# Substitutions in a minibinder against a NifU N-terminal domain protein

The target is the NIF system FeS cluster assembly NifU N-terminal domain-containing protein from Pseudomonadota.

Target sequence: MFSMGYSLEVQQRFHSPQRVGEFAAGTPGLVTGEAEDRTLNVWVRVQVQVVGTVIRSVRYRVFGCPHMLAAAGWVAEALQGRESHTMRELDVHEMREILDAPVEKLGKLLVLEDALQACWQAHFVSAQAQKGS

Starting binder: QDPLDRFFTPERVRDGVLEYLTEVVGTDLAARPPTPEERAEFRRALEIFERATVKIYEEQGLPDPEAVRRIVRAVRAELLP

Computed backbone of the complex, before any changes:
Amino acid sequence: MFSMGYSLEVQQRFHSPQRVGEFAAGTPGLVTGEAEDRTLNVWVRVQVQVVGTVIRSVRYRVFGCPHMLAAAGWVAEALQGRESHTMRELDVHEMREILDAPVEKLGKLLVLEDALQACWQAHFVSAQAQKGS
Amino acid sequence: QDPLDRFFTPERVRDGVLEYLTEVVGTDLAARPPTPEERAEFRRALEIFERATVKIYEEQGLPDPEAVRRIVRAVRAELLP
């Protein structure tokens, strides 16, 4: 009998990933966050399209294990339609619980959180520049 | 150069394949030859992983998703001759 060692949530997202890719250059309201860890063998880029204060759409590209691809897909789904400040509020313990990921994966999930924080910082800077203009 | 293209190397893909097999089977593949039952499990796991990974790389628009297929098949041939 084949055993995957992954939760159903991870297996489903790994086999049928949604929202992968990137937005076209020049897409209005776009912010991009990227992070990597060479030792953990993870690279993540997340792009978030924000209209006003609402996240309209999210896309991502990932190099990493099945947990990382599933985490990015879940994050992209969870952020869509939410207030833009949600980008800084998703935490790794919630991700781990949803995915039923072993604690050893927390370091990899922190790389995804770093990419989201970068998205938030880019959004915050852009929002401040609009206020001052 | 896109950072993903720079990060995406055969060595990293191979390490990911080996990590996947260890997590699925729960056995250190380098420690000893697999049993016949383990070989069947490894074969099924690698077929699933190959299809899913190639599909994911194609969907992400990576320049050479067939490199992933080649690496997975090379690992299979090495471990399951």
């Amino acid at each position: 009998m084949f055993s995957m060692g992954y939760s159903l949530e991870v297996q489903q997202r790994f086999h049928s990933p949604q929202r992968v890719g990137e937005f076209a250059a020049g897409t209005p309201g776009l912010v991009t966050g990227e992070a990597e860890d060479r030792t953990l063998n993870v690279w993540v880029r997340v792009q978030v399209q924000v209209v006003g204060t609402v996240i309209r759409s999210v896309r991502y590209r990932v190099f990493g294990c099945p947990h990382m691809l599933a985490a990015a897909g879940w994050v992209a789904e969870a952020l869509q339609g939410r207030e833009s400040h949600t980008m800084r509020e998703l935490d790794v313990h919630e991700m781990r619980e949803i995915l039923d990921a072993p604690v050893e994966k927390l370091g990899k999930l922190l790389v995804l959180e770093d990419a989201l924080q970068a998205c938030w910082q880019a959004h915050f800077v852009s929002a401040q520049a609009q206020k001052g203009s | 150069q896109d950072p993903l293209d720079r990060f995406f190397t055969p060595e990293r893909v191979r390490d990911g394949v080996l990590e996947y097999l260890t997590e699925v089977v729960g056995t250190d593949l380098a420690a000893r030859p697999p049993t016949p039952e383990e070989r069947a499990e490894f074969r099924r796991a690698l077929e699933i992983f190959e299809r899913a990974t190639v599909k994911i790389y194609e969907e992400q628009g990576l320049p050479d998703p067939e490199a992933v297929r080649r690496i997975v098949r090379a690992v299979r041939a090495e471990l399951l001759p």

All structures and binding changes here are computational predictions, not observations.

## D to W at position 2, R to H at 6, R to K at 12, Y to I at 57

In the starting binder, our first parent, D2 forms salt bridges with target R45 and R61. Binder R6 and R12 lie near target R38, and Y57 touches target F63.

Together, these substitutions are predicted to worsen binding, so we keep the parent. W2 rests on target W43 and R61, H6 and K12 contact target R38, and I57 has no steady partner. The lost salt bridges and packing may outweigh any relief of charge repulsion.

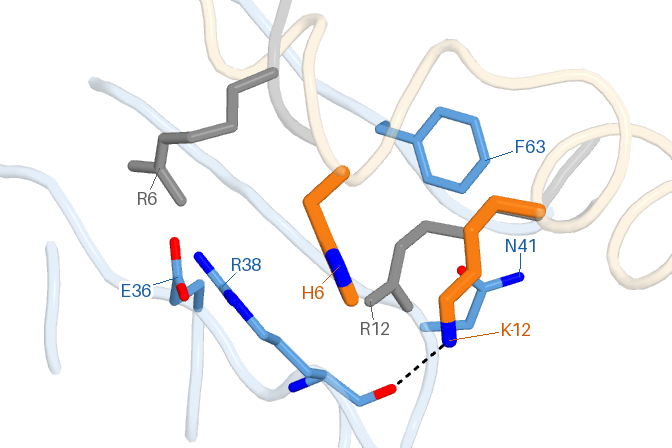
R to K at position 12 and R to H at 6 (old gray, new orange), with target E36, R38, N41 and F63 (blue). In every panel, a dashed line is a polar contact in that particular model; the discussion ignores those that don't recur across predictions.

## P to L at position 3, F to A at 7, E to L at 23, K to L at 55

In helix 1, binder P3 touches target E34 and W43, while F7 nestles among target E36, R38, N41, V42, W43 and F63. Binder E23 and K55 hydrogen-bond to target Y6 and H15, respectively.

For this mutant, predicted binding is far looser. No reliable bound arrangement emerges, so contacts cannot explain the loss, though removing the large ring plausibly contributes.

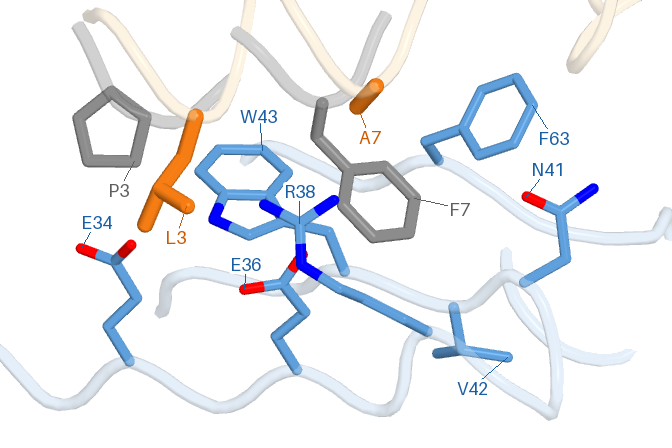
F to A at position 7 and P to L at 3, with target E34, W43 and F63.

## D to Y at position 2, P to Q at 3, G to W at 61, L to E at 62

Binder D2 and P3 engage the target's strands, while loop residues G61 and L62 only graze target R61.

If we introduce all four substitutions, we see looser predicted binding. The new residues make little contact, the binder shifts, and its Q60 loses hydrogen bonds to target R61 and V62. The added bulk apparently replaces none of the lost polar interactions.

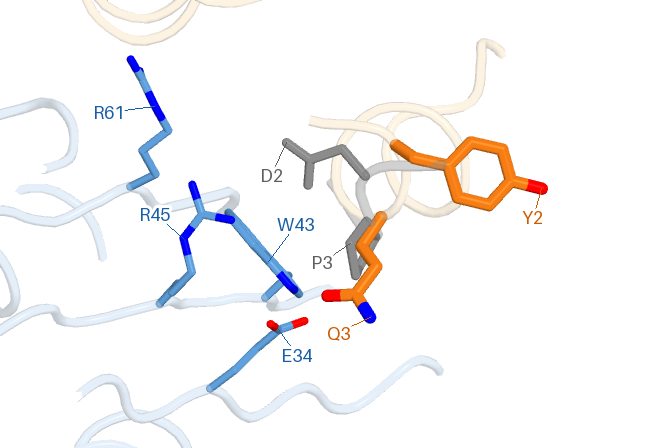
P to Q at position 3 and D to Y at 2, with target E34, W43, R45 and R61.

## P to Y at position 3, F to L at 8

Binder P3 lies against target E34 and W43, and loop residue F8 against target F63.

This mutant's predicted affinity falls below the parent's. Y3 and L8 still reach target W43 and F63, respectively, but binder D2 loses both salt bridges, suggesting an indirect cost.

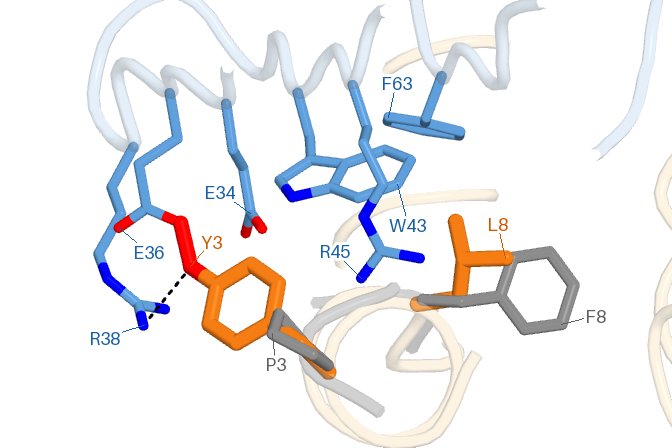
P to Y at position 3 and F to L at 8, with target E34, W43 and F63.

## D to N at position 2, Q to N at 60

Binder D2 supplies salt bridges. Q60, in helix 3, packs against target V20 and R61 and hydrogen-bonds to R61 and the V62 backbone.

The predicted consequence of this pair is far worse binding. Neutral N2 cannot form salt bridges, and the shorter N60 loses the bond to target V62. Either could matter: even conservative substitutions alter charge or reach.

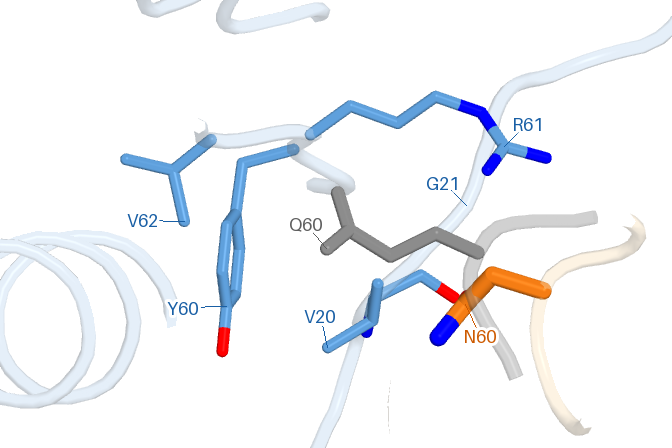
Q to N at position 60, with target V20, R61 and V62.

## E to A at position 19, I to L at 56

Binder E19, in helix 2, pairs with target K105 and K108. I56, in helix 3, touches target F14, P17 and L69.

As for this mutant, it is predicted to bind much like the parent, which we keep. A19 loses the salt bridges, while L56 meets target V20 and L69. Those bridges may be dispensable, or offset by gains such as one between binder R6 and target E36.

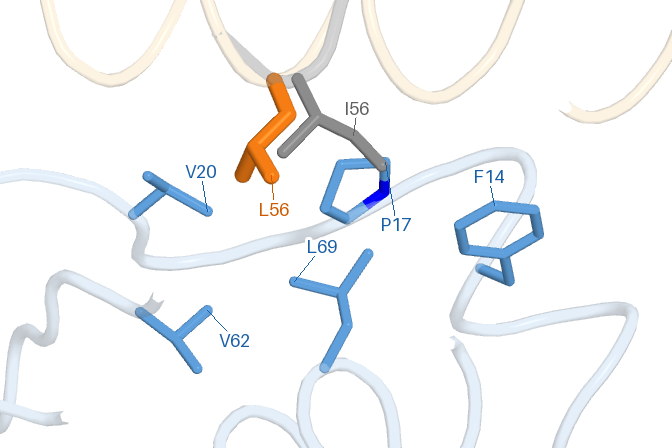
I to L at position 56, with target F14, P17, V20 and L69.

## D to P at position 2, A to L at 45, K to G at 55, I to E at 56

Besides the salt-bridging D2, this mutant replaces binder A45, K55 and I56, which contact target F2, H15 and F14, respectively.

If we make these substitutions, modelled binding loosens. The binder shifts: L45 touches target F2 and F14, but P2, G55 and E56 contribute little contact. Glycine may destabilize helix 3, and glutamate probably suits the hydrophobic patch poorly.

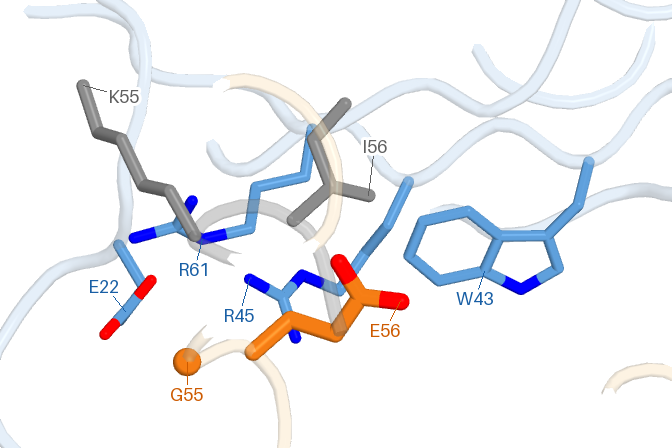
I to E at position 56 and K to G at 55, parent overlaid on the new pose, with target E22, R45 and R61.

## E to W at position 23, E to V at 41

Binder E23, in helix 2, hydrogen-bonds to target Y6 and pairs with target K105. E41, in helix 3, has no steady partner.

Predicted affinity is diminished against the parent. W23 contacts target G5, Y6, H67 and P102, and V41 reaches target F2. Extra packing apparently fails to repay the lost acidic interactions.

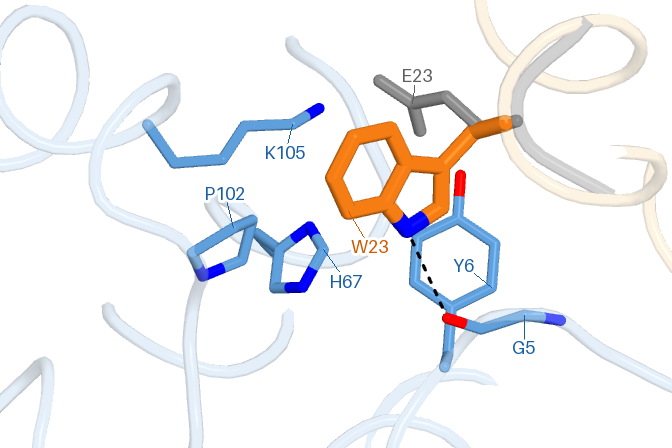
E to W at position 23, with target G5, Y6, H67, P102 and K105.

## F to E at positions 7 and 8

Both binder rings touch target F63, and F7 also covers target V42, W43 and their neighbors.

It is worse binding that the model predicts for this pair. E8 gains a salt bridge to target R38, but E7 makes no lasting contact. Charge seems a poor replacement for aromatic packing here.

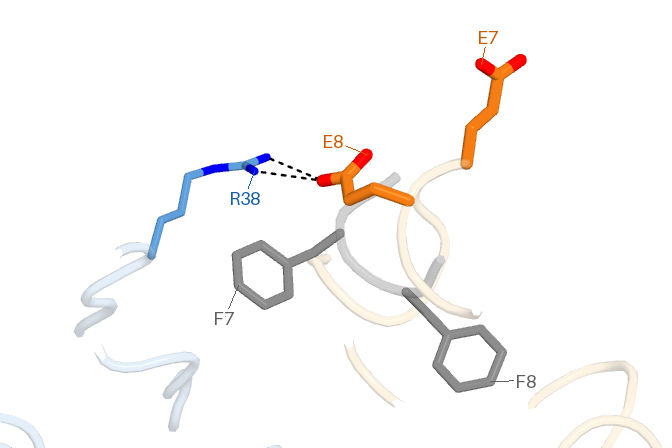
F to E at positions 7 and 8, parent overlaid on the new pose, with target R38.

## F to W at position 7, V to T at 25

Binder F7 occupies the patch around target W43 and F63, while V25, in helix 2, has no steady target contact.

This mutant is predicted to bind more tightly and becomes the parent. W7 keeps the same partners, T25 stays uninvolved, and binder L4 gains target R61 and F63. The larger indole probably fills the patch better, although neither substitution is tested alone.

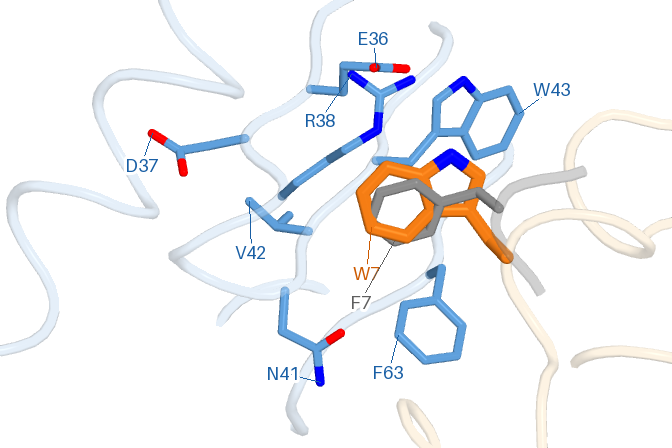
F to W at position 7, with target E36, R38, W43 and F63.

## W to M at position 7, E to L at 41

Binder W7 spans target E36, R38, N41, V42, W43 and F63, whereas E41 lacks a partner.

If we replace both, we see looser predicted binding. L41 reaches target M1, but M7 retains only target V42, W43 and F63. A slim, flexible chain likely cannot match a broad ring.

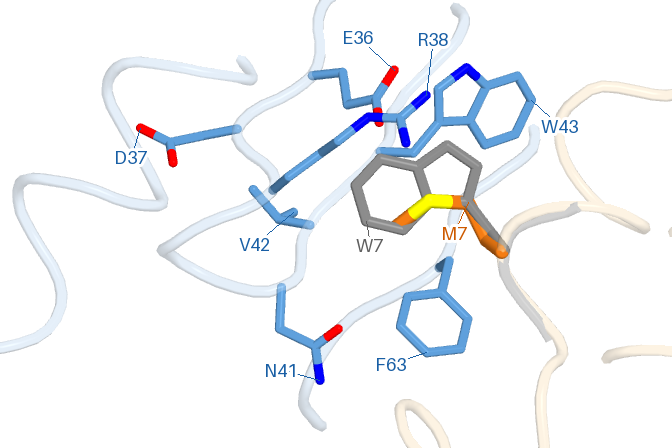
W to M at position 7, with target E36, R38, W43 and F63.

## G to L at position 16, T to S at 53

Binder G16, in helix 2, just brushes target N41. T53, in helix 3, makes no lasting contact.

Predicted affinity improves, and we carry both substitutions forward. L16 packs against target F63, G64 and C65, while S53 remains uninvolved. Leucine probably fills vacant space and may also steady the helix.

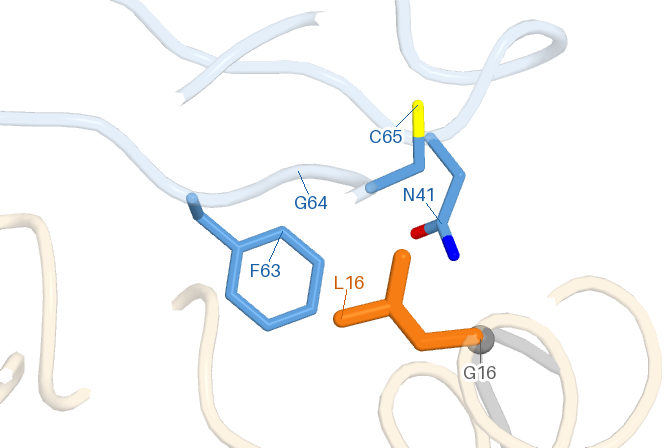
G to L at position 16, with target N41, F63, G64 and C65.

## L to I at position 18, E to D at 23

In helix 2, binder L18 has no steady partner, and E23 engages target Y6 and K105.

With this pair, predicted binding holds, and the parent stays. I18 remains uninvolved and D23 keeps glutamate's interactions, suggesting that either acid can reach.

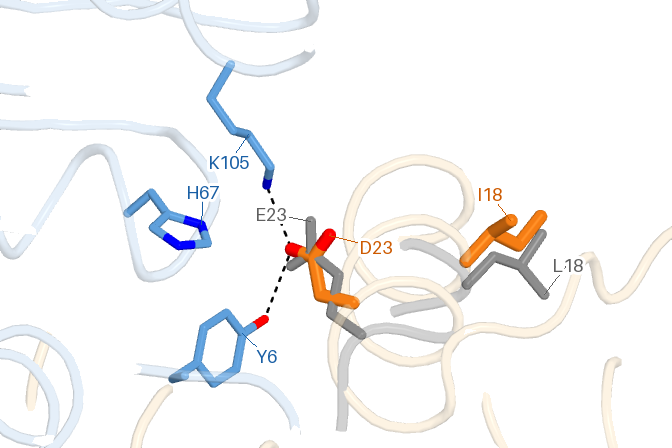
E to D at position 23 and L to I at 18, with target Y6, H67 and K105.

## F to H at position 8, E to D at 23, V to I at 24, F to V at 42

Binder F8 touches target F63, and E23 and V24 touch target Y6. F42, in helix 3, has no steady partner.

For this combination, the prediction is tighter binding, making it the parent. The substituted positions keep their contacts, while binder V13 and F49 regain target F63 and F14, respectively, and binder Y57 leaves F63. Subtle repacking may help, but the contacts single out no cause.

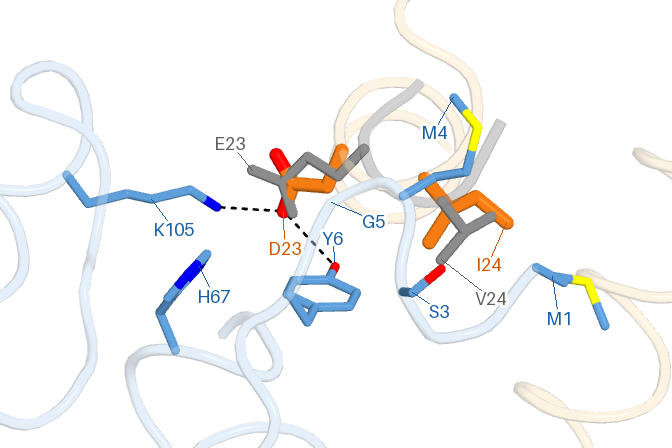
E to D at position 23 and V to I at 24, with target Y6, H67 and K105.

## L to A at position 4, R to E at 12, E to Y at 59, Q to L at 60

Binder L4 touches target W43, R61 and F63, and R12 sits near target R38. Binder E59 skims target V20, while Q60 bonds to target R61 and V62.

If we introduce these four, predicted binding is far looser. E12 pairs with target R38 and Y59 meets target L69, but the binder shifts, A4 loses its packing and L60 its hydrogen bonds. Those losses likely overwhelm the improved charge match.

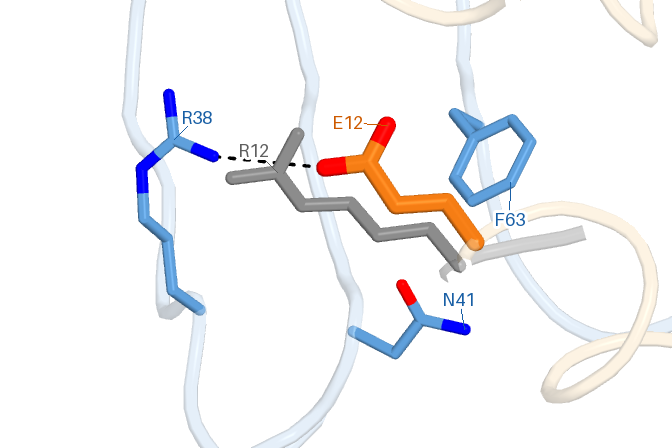
R to E at position 12, with target R38, N41 and F63.

## R to M at position 44, Q to P at 60

In helix 3, binder R44 touches target M1, and Q60 engages target V20, R61 and V62.

Predicted affinity drops far below the parent's. M44 loses contact, P60 loses the bond to target V62, and binder K55 releases target H15. Proline lacks glutamine's side-chain amide and may also distort the helix.

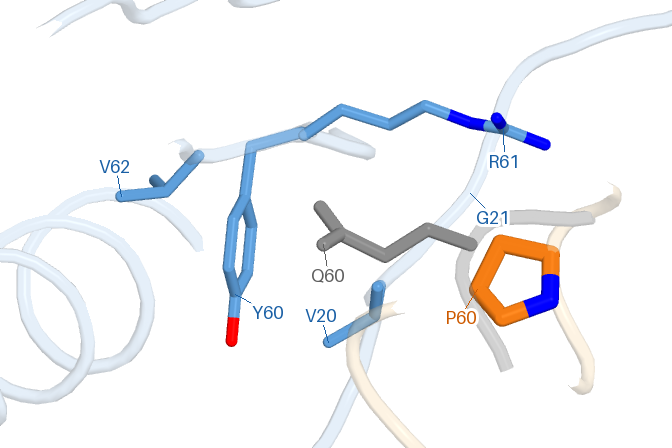
Q to P at position 60, with target V20, R61 and V62.

## The final design and what the target wants

The best design, predicted to bind far better than the start, carries W7, H8, L16, D23, I24, T25, V42 and S53.

Final binder: QDPLDRWHTPERVRDLVLEYLTDITGTDLAARPPTPEERAEVRRALEIFERASVKIYEEQGLPDPEAVRRIVRAVRAELLP

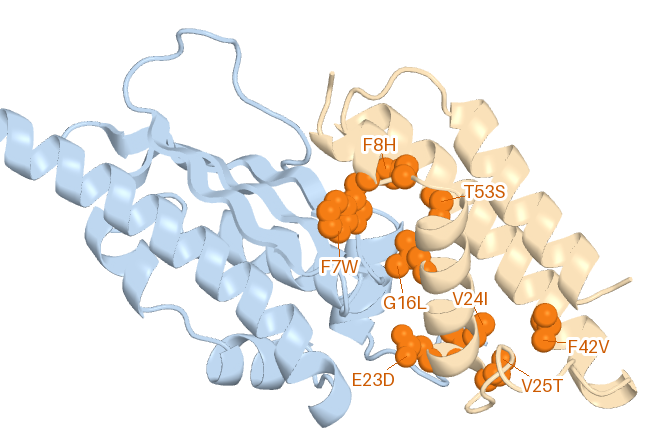
The final complex, with the target pale blue, the binder pale orange and substituted side chains as orange spheres.

The predictions favor hydrophobic cover around target W43 and F63: a broad aromatic at binder position 7, preferably tryptophan, supported by leucines at 4 and 16. They also favor either acid at 23, facing target Y6 and K105, and an aliphatic residue at 56, near target L69. Glutamine at 60 appears especially valuable, since every mutant replacing it loses the bond to target V62 and fares far worse.

They disfavor small, slim or charged residues at binder position 7, replacing D2 or Q60, and trading established polar contacts for bulk. Because the substitutions come in groups, each preference remains an inference.